The surface that this binder covers on the Mycoplasmatota large ribosomal subunit protein uL23 is assembled from a short N-terminal helix, neighbouring strands, the end of another helix and a loop near the C terminus. The binder is a 73-residue minibinder with three helices.

Target sequence: MQITDVLIKPVLTEKSYGIMMSEPKKYTFLVNPKANKNYIKQAFKAIYGVTPTAVNTKIKKPARIRTGSQNPGYSRLEKIAIITVPYGVEVAITGEKPENNESTNSK

Starting binder sequence: DYYMIRMIRRRVEEVERIARGQSPEAQEFARLARQLLDKVLREGGGSEEELKFYYAMISNIRRQAIEVVAANQ

Here is the predicted structure of the unmutated complex.
């Protein structure tokens, strides 16, 4: 698993917004289920240049398989990581519009 | 979208140009940026939100590469 395969996408829920507004700031990501806390920490540092002070992981349960299914164990697990950064640090984890500094007219 | 993918590719090429002939640390940033682009291209681009997420990651990598190169001067 490449280090660039660890962080899948940001998770934006009521809960994740709440902890993102607190101090120290905490950022919530959907991560590769095979990645452990140490590897998640390394990936965040490699991409954002900030060493997390803590990484907490949770297993996100898939949608419940209905009772009566003869193959109930085929659901897939997802892993959520809550990444804490040092006090006073903030990172941009969501998209910014690209800016073209050359003198070109985009449509 | 095509525009976003072109901007992502351009940003990655910038990181590679910044790192050319520089320290192994700077060159590692170029390698990471290229890996992210390769992933975007392999997956057929993705949604606008996903492309913005990749663009932000590569922009942060570019900034770090610039800082490492500047620190070695």
């Amino acid at each position: 698993m490449q280090i660039t395969d660890v962080l899948i996408k940001p998770v934006l829920t009521e809960k994740s917004y709440g902890i993102m507004m607190s101090e120290p700031k905490k950022y919530t990501f959907l991560v590769n289920p095979k990645a452990n806390k140490n590897y998640i920490k390394q990936a965040f540092k490699a991409i954002y240049g900030v060493t997390p002070t803590a990484v907490n992981t949770k297993i996100k349960k898939p949608a419940r398989i209905r009772t009566g299914s003869q193959n109930p164990g085929y659901s897939r697990l997802e892993k959520i990581a809550i990444i804490t950064v040092p006090y006073g640090v903030e990172v941009a984890i969501t998209g910014e519009k690209p800016e073209n500094n050359e003198s070109t007219n985009s449509k | 979208d095509y525009y976003m993918i072109r901007m992502i590719r351009r940003r990655v090429e910038e990181v590679e140009r910044i790192a050319r002939g520089q320290s192994p640390e700077a060159q590692e940033f170029a390698r990471l940026a290229r890996q992210l682009l390769d992933k975007v291209l392999r997956e057929g681009g993705g949604s606008e939100e996903e492309l913005k997420f990749y663009y932000a990651m590569i922009s942060n990598i570019r900034r770090q590469a610039i800082e490492v190169v500047a620190a070695n001067q």

Every complex described here is a computed model, and every binding outcome is predicted from those models rather than measured. Each variant is made from, and compared with, the working design, meaning the best one so far. Changes are always to the binder.

What does A56->N/V68->I, both in helix 3, do to the starting design?

Prediction: It is expected to enhance affinity, and the variant becomes the working design. A56 rested against target T94, whereas N56 hydrogen-bonds to the backbone of target A92 and lies against I93. Binder F53 also gains target L7. Position 68 makes no lasting contact, so the new hydrogen bond is the likelier cause, though the changes are not tested separately.

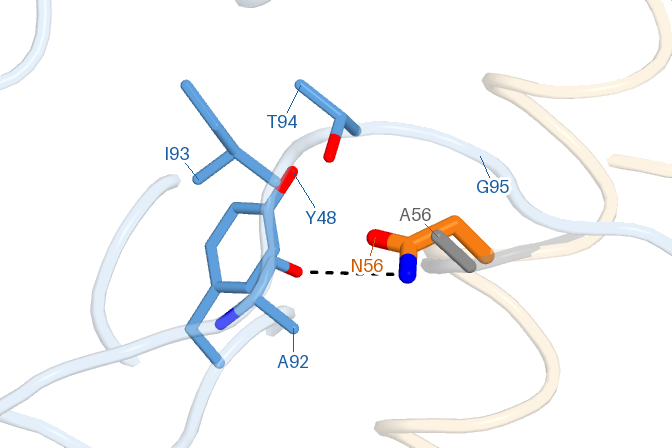
A56->N near target A92, I93 and T94, with the old side chain gray, the new one orange and target residues blue. Here and below, any dashes link polar atoms that lie close in one sampled model; the text follows the consensus of the predictions, so the two can differ.

How does Y3->F/F53->M, in helices 1 and 3, compare?

Prediction: It scores about level with the working design and is not kept. M53 retains the ring's contacts with target I8, K9, P10 and F29 but loses L7, while F3 reaches target P98 and N100, which Y3 did not hold. Methionine may be an adequate hydrophobic substitute, or gains and losses may cancel.

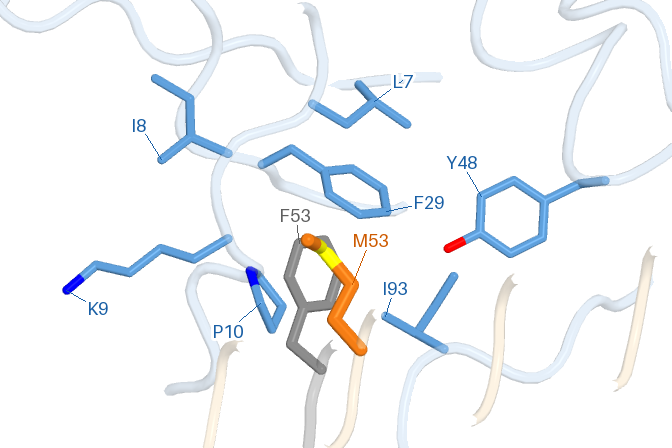
F53->M beside target L7, I8, K9, P10 and F29.

What follows from introducing two glutamates with R11->E/N56->E?

Prediction: Predicted affinity is lower. E56 lies along target I93, T94 and G95 but loses the bond to A92, plausibly because a carboxylate cannot donate a hydrogen bond as an amide can. Position 11 has no stable target contact, though its helix 1 neighbours M4 and M7 let go of target P98.

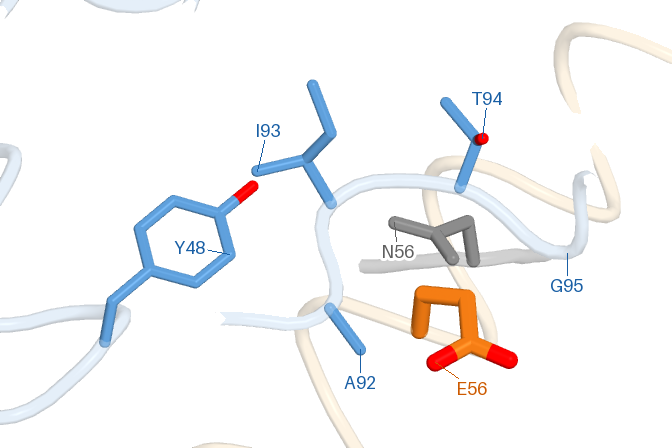
N56->E alongside target A92 to G95.

How does E14->P/F29->W/Q64->F, one change in each helix, fare?

Prediction: It scores far below the working design, and no reliable complex emerges. Q64 had hydrogen-bonded to the backbone of target A46 and I47, which a phenylalanine side chain cannot do. Proline may also disrupt helix 1, and tryptophan adds bulk where binder F29 only grazed target A46.

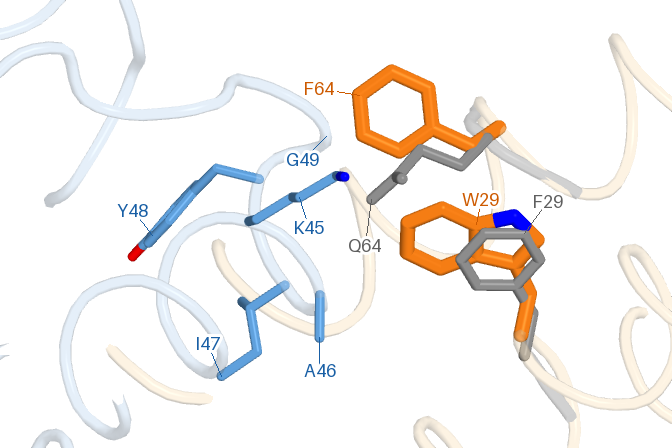
Q64->F and F29->W near target A46, I47 and G49.

What is the effect of N56->P/I61->V/Q64->R, all in helix 3?

Prediction: Predicted affinity is much lower. P56 touches target T94 but gives up the A92 bond, and may strain the helix. The shorter V61 hardly reaches target I47, on which I61 rested. R64 bonds to the backbone of target K45 and A46 instead of A46 and I47, and binder R63 loses its backbone bond to target Y48. A new salt bridge from binder E48 to target K97 does not compensate.

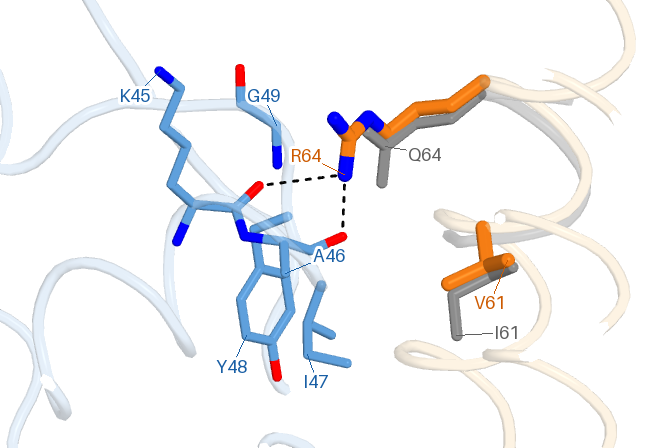
Q64->R and I61->V facing target K45 to G49.

Where does Q35->Y/K52->L/I61->M place?

Prediction: It scores below the working design. In helix 2, Y35 exchanges glutamine's hydrogen bond to target T4 for one to D5 and also touches Q2. L52 gains target G95 and M61 keeps target I47, while binder N56 loses target I93. Further contacts appear elsewhere, so the contacts do not readily explain the decline.

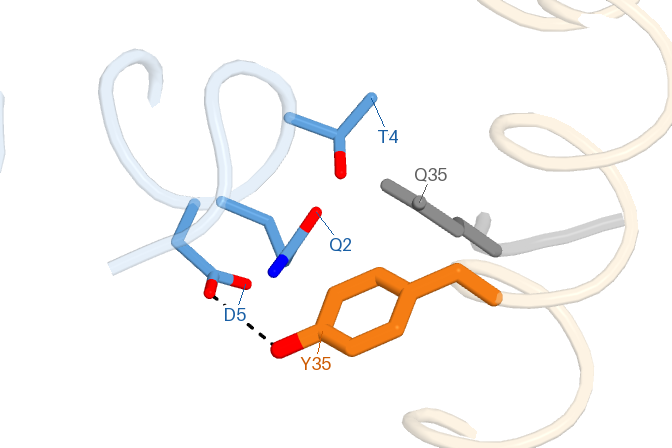
Q35->Y beside target Q2, T4 and D5.

What happens when adjacent helix 3 residues change in N60->W/I61->M?

Prediction: The pair is expected to reduce affinity sharply, and the binder cannot be placed with confidence. N60 sat against target Y48, and I61 against target I47. Since M61 still reached I47 in the previous variant, crowding by the large tryptophan is the stronger suspect.

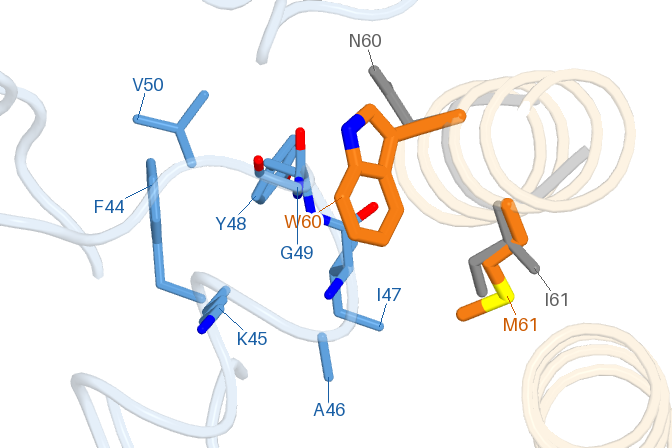
N60->W and I61->M overlaid on the working design's pose, near target I47 and Y48.

How does I61->V/R63->F/Q64->G turn out?

Prediction: Predicted affinity is far lower, with no dependable binding arrangement. R63 and Q64 had bonded to the backbone of target A46, I47 and Y48, at a helix end, where carbonyls are typically free to accept hydrogen bonds. Neither replacement has a side-chain donor, and valine shortens the residue facing I47.

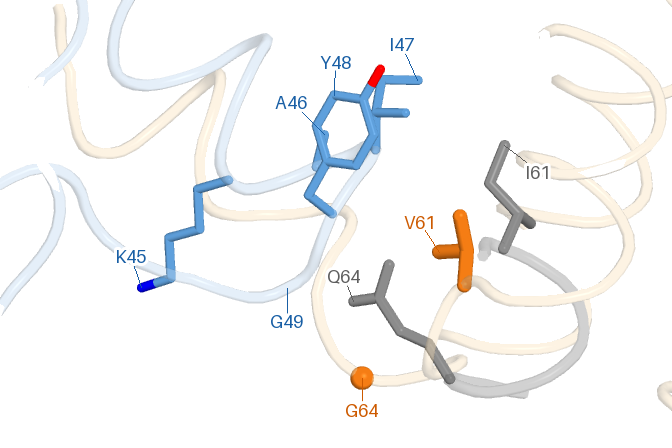
Q64->G and I61->V laid onto the working design's pose, beside target K45 to G49.

What do the charged side chains of F53->R/M57->E bring?

Prediction: The variant scores far below the working design, and its placement is uncertain. F53 covered target L7 to P10 and F29, while M57 leaned on target I47. Burying charges in this largely nonpolar patch is probably costly.

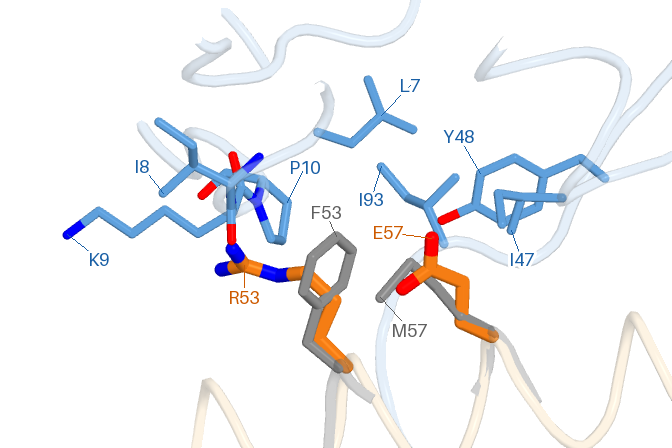
F53->R and M57->E superimposed on the working design's pose, near target I8, P10 and I47.

Which way does K39->Y/I61->G move the design?

Prediction: It is expected to reduce affinity greatly, and yields no trustworthy complex. Tyrosine cannot reproduce the salt bridge from K39 to target D5. Glycine has no side chain to offer target I47 and tends to weaken helices, so either change could be responsible.

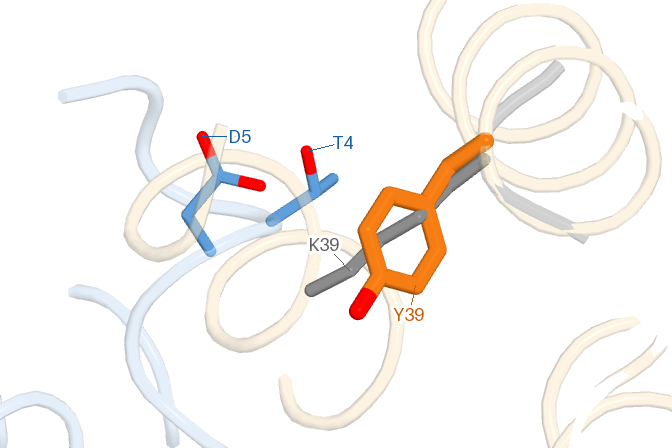
K39->Y placed on the working design's pose, next to target T4 and D5.

What comes of N56->A/Q64->R, which restores the original alanine?

Prediction: Predicted affinity is much lower. A56 returns to target T94 without the A92 bond, and R64 again shifts to the backbone of target K45 and A46. Binder K39 loses its salt bridge, I61 its contact with target I47, and R63 its bond to target Y48. The longer arginine may nudge the binder out of position.

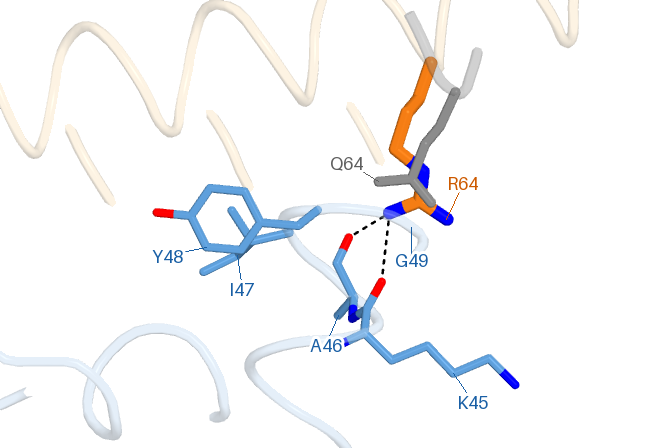
Q64->R facing target K45, A46 and I47.

How does I5->V/E43->A/Y54->H, spread over all three helices, score?

Prediction: It scores above the working design and replaces it. None of these positions holds a lasting target contact before or after, and the only addition is binder K39 settling against target T4. The contacts leave the gain largely unexplained, although an indirect effect on the helical bundle is possible.

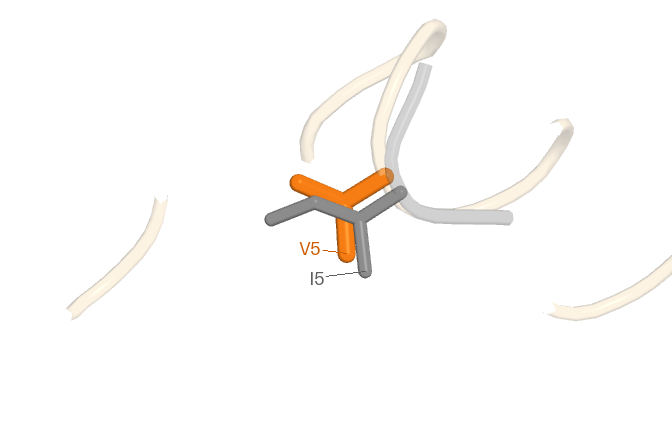
I5->V, with no target residue near enough to be drawn.

What is expected of I61->D/Q64->R?

Prediction: A large reduction in affinity is expected, and the model finds no convincing fit. Aspartate puts a charge where isoleucine met the hydrophobic target I47. Arginine again replaces the glutamine that bonded to the target backbone, so both changes may contribute.

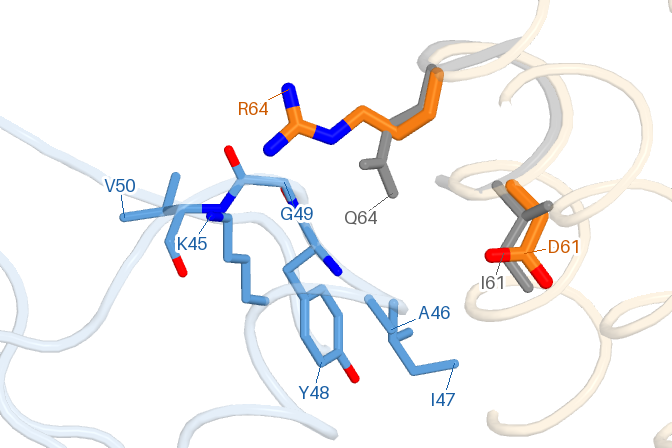
Q64->R and I61->D overlaid on the working design's pose, near target A46, I47 and Y48.

How does L36->I/K39->N, in helix 2, compare?

Prediction: Its predicted affinity is lower. I36 touches target T4 as leucine did. K39 had hydrogen-bonded to target Q2, lain along T4 and D5 and formed a salt bridge with D5, whereas N39 makes only a hydrogen bond to D5. Losing lysine's reach and charge is the likelier explanation.

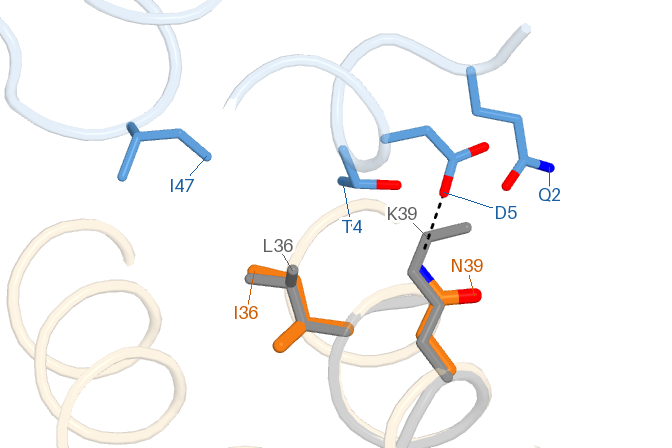
K39->N and L36->I beside target Q2, T4 and D5.

What does D1->S/K52->R, at the N terminus and in helix 3, do?

Prediction: It is expected to enhance affinity, and both changes enter the working design. K52 had no stable partner, but R52 lies against target K97 in the C-terminal loop. Both are positive, so any benefit presumably comes from packing of their long side chains. Position 1 has no lasting contact either way, though its contribution cannot be excluded.

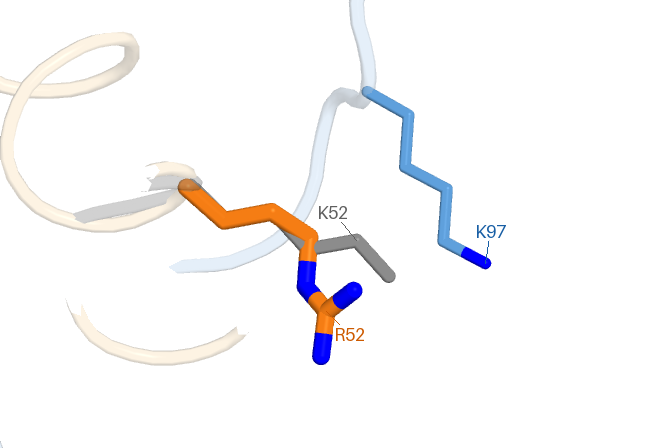
K52->R next to target K97.

Where does L32->W/Q64->H land?

Prediction: It scores far below the working design. W32 presses against target I3, T4 and A46, which leucine only brushed. H64 touches target Y48 but loses the backbone bonds to A46 and I47, and binder N56 loses its bond to target A92. Added packing apparently cannot replace these hydrogen bonds.

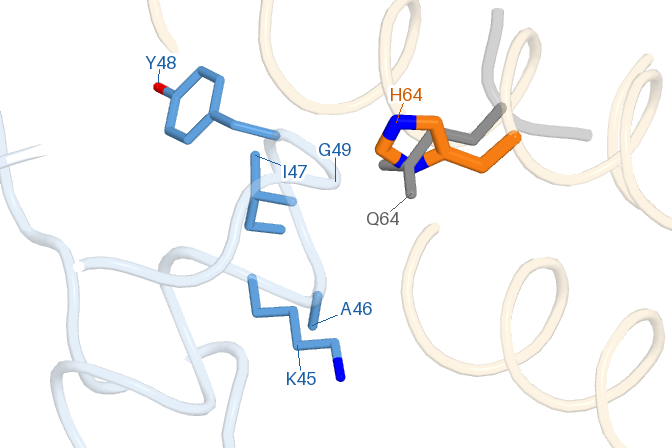
Q64->H beside target A46, I47 and Y48.

What results from L32->V/K39->L/N60->Y?

Prediction: Predicted affinity is far lower, and the binder's position is unresolved. L32 made only glancing contact, but leucine at 39 cannot keep lysine's polar links to target Q2 and D5. Tyrosine may be too large where N60 fitted against target Y48 and, in this working design, bonded to the backbone of target A92.

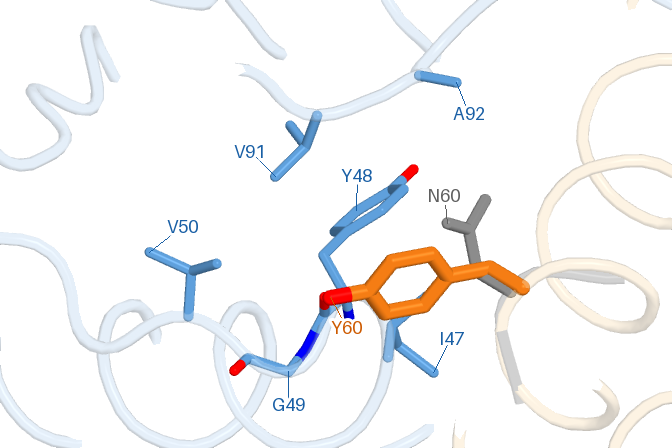
N60->Y laid onto the working design's pose, near target Y48 and A92.

How does R52->K/N60->L fare?

Prediction: It is expected to reduce affinity substantially. K52 gives up target K97, and L60 stays against target Y48 without the A92 bond. Binder Q64 loses its bond to target A46, and binder R42 replaces K39 in the salt bridge with target D5. Leucine is fairly close to asparagine in size, which suggests that polarity matters at 60, although the reversal at 52 may share the blame.

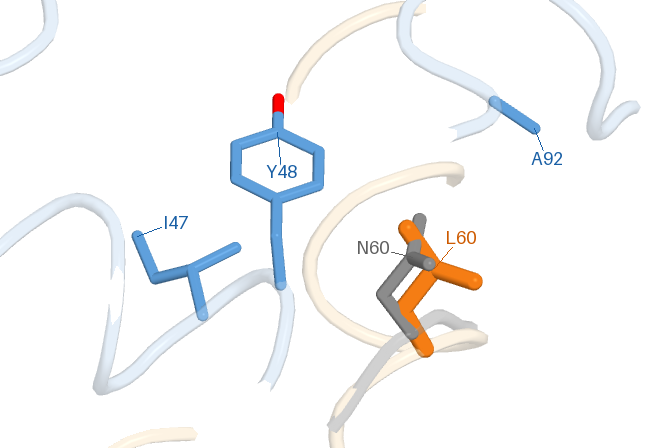
N60->L among target I47, Y48 and A92.

The best design overall carries D1->S/I5->V/E43->A/K52->R/Y54->H/A56->N/V68->I. It scores far above the starting design, and its interface is modelled with confidence.

Final binder sequence: SYYMVRMIRRRVEEVERIARGQSPEAQEFARLARQLLDKVLRAGGGSEEELRFHYNMISNIRRQAIEIVAANQ

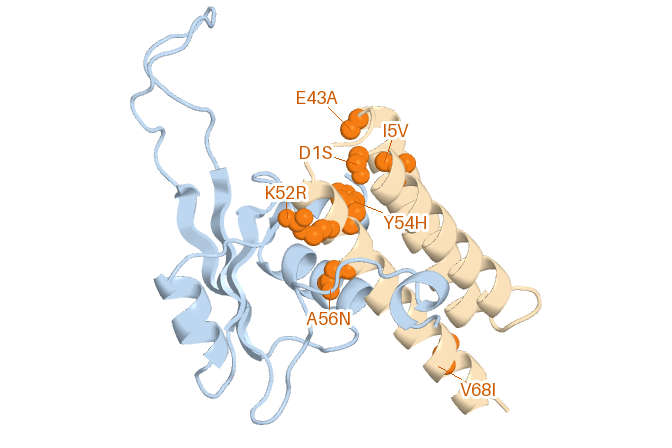
The final complex, with the target pale blue, the binder pale orange and side chains that differ from the start as orange spheres.

The predictions favor a binder whose helix 3 combines hydrophobic packing with hydrogen bonds to the target's backbone. Because the changes came in groups, the preferences at single positions are inferences. Sizeable nonpolar side chains suit binder 53, over target L7 to P10 and F29, and binder 57 and 61, against target I47. Hydrogen-bond donors suit the positions beside them: asparagines at 56 and 60 for target A92, arginine at 63 for target Y48, and glutamine at 64 for target A46 and I47.

Around this core, the models favor a long, positive lysine at binder 39 for target D5, with binder Q35 and L36 on target T4. Binder R52 meets target K97, while binder M4, M7 and Y55 cover target P98. The predictions argue against charges at 53, 57 or 61, smaller residues at 61, bulky or nonpolar residues at 60, prolines within helices, and replacing Q64, even with another donor.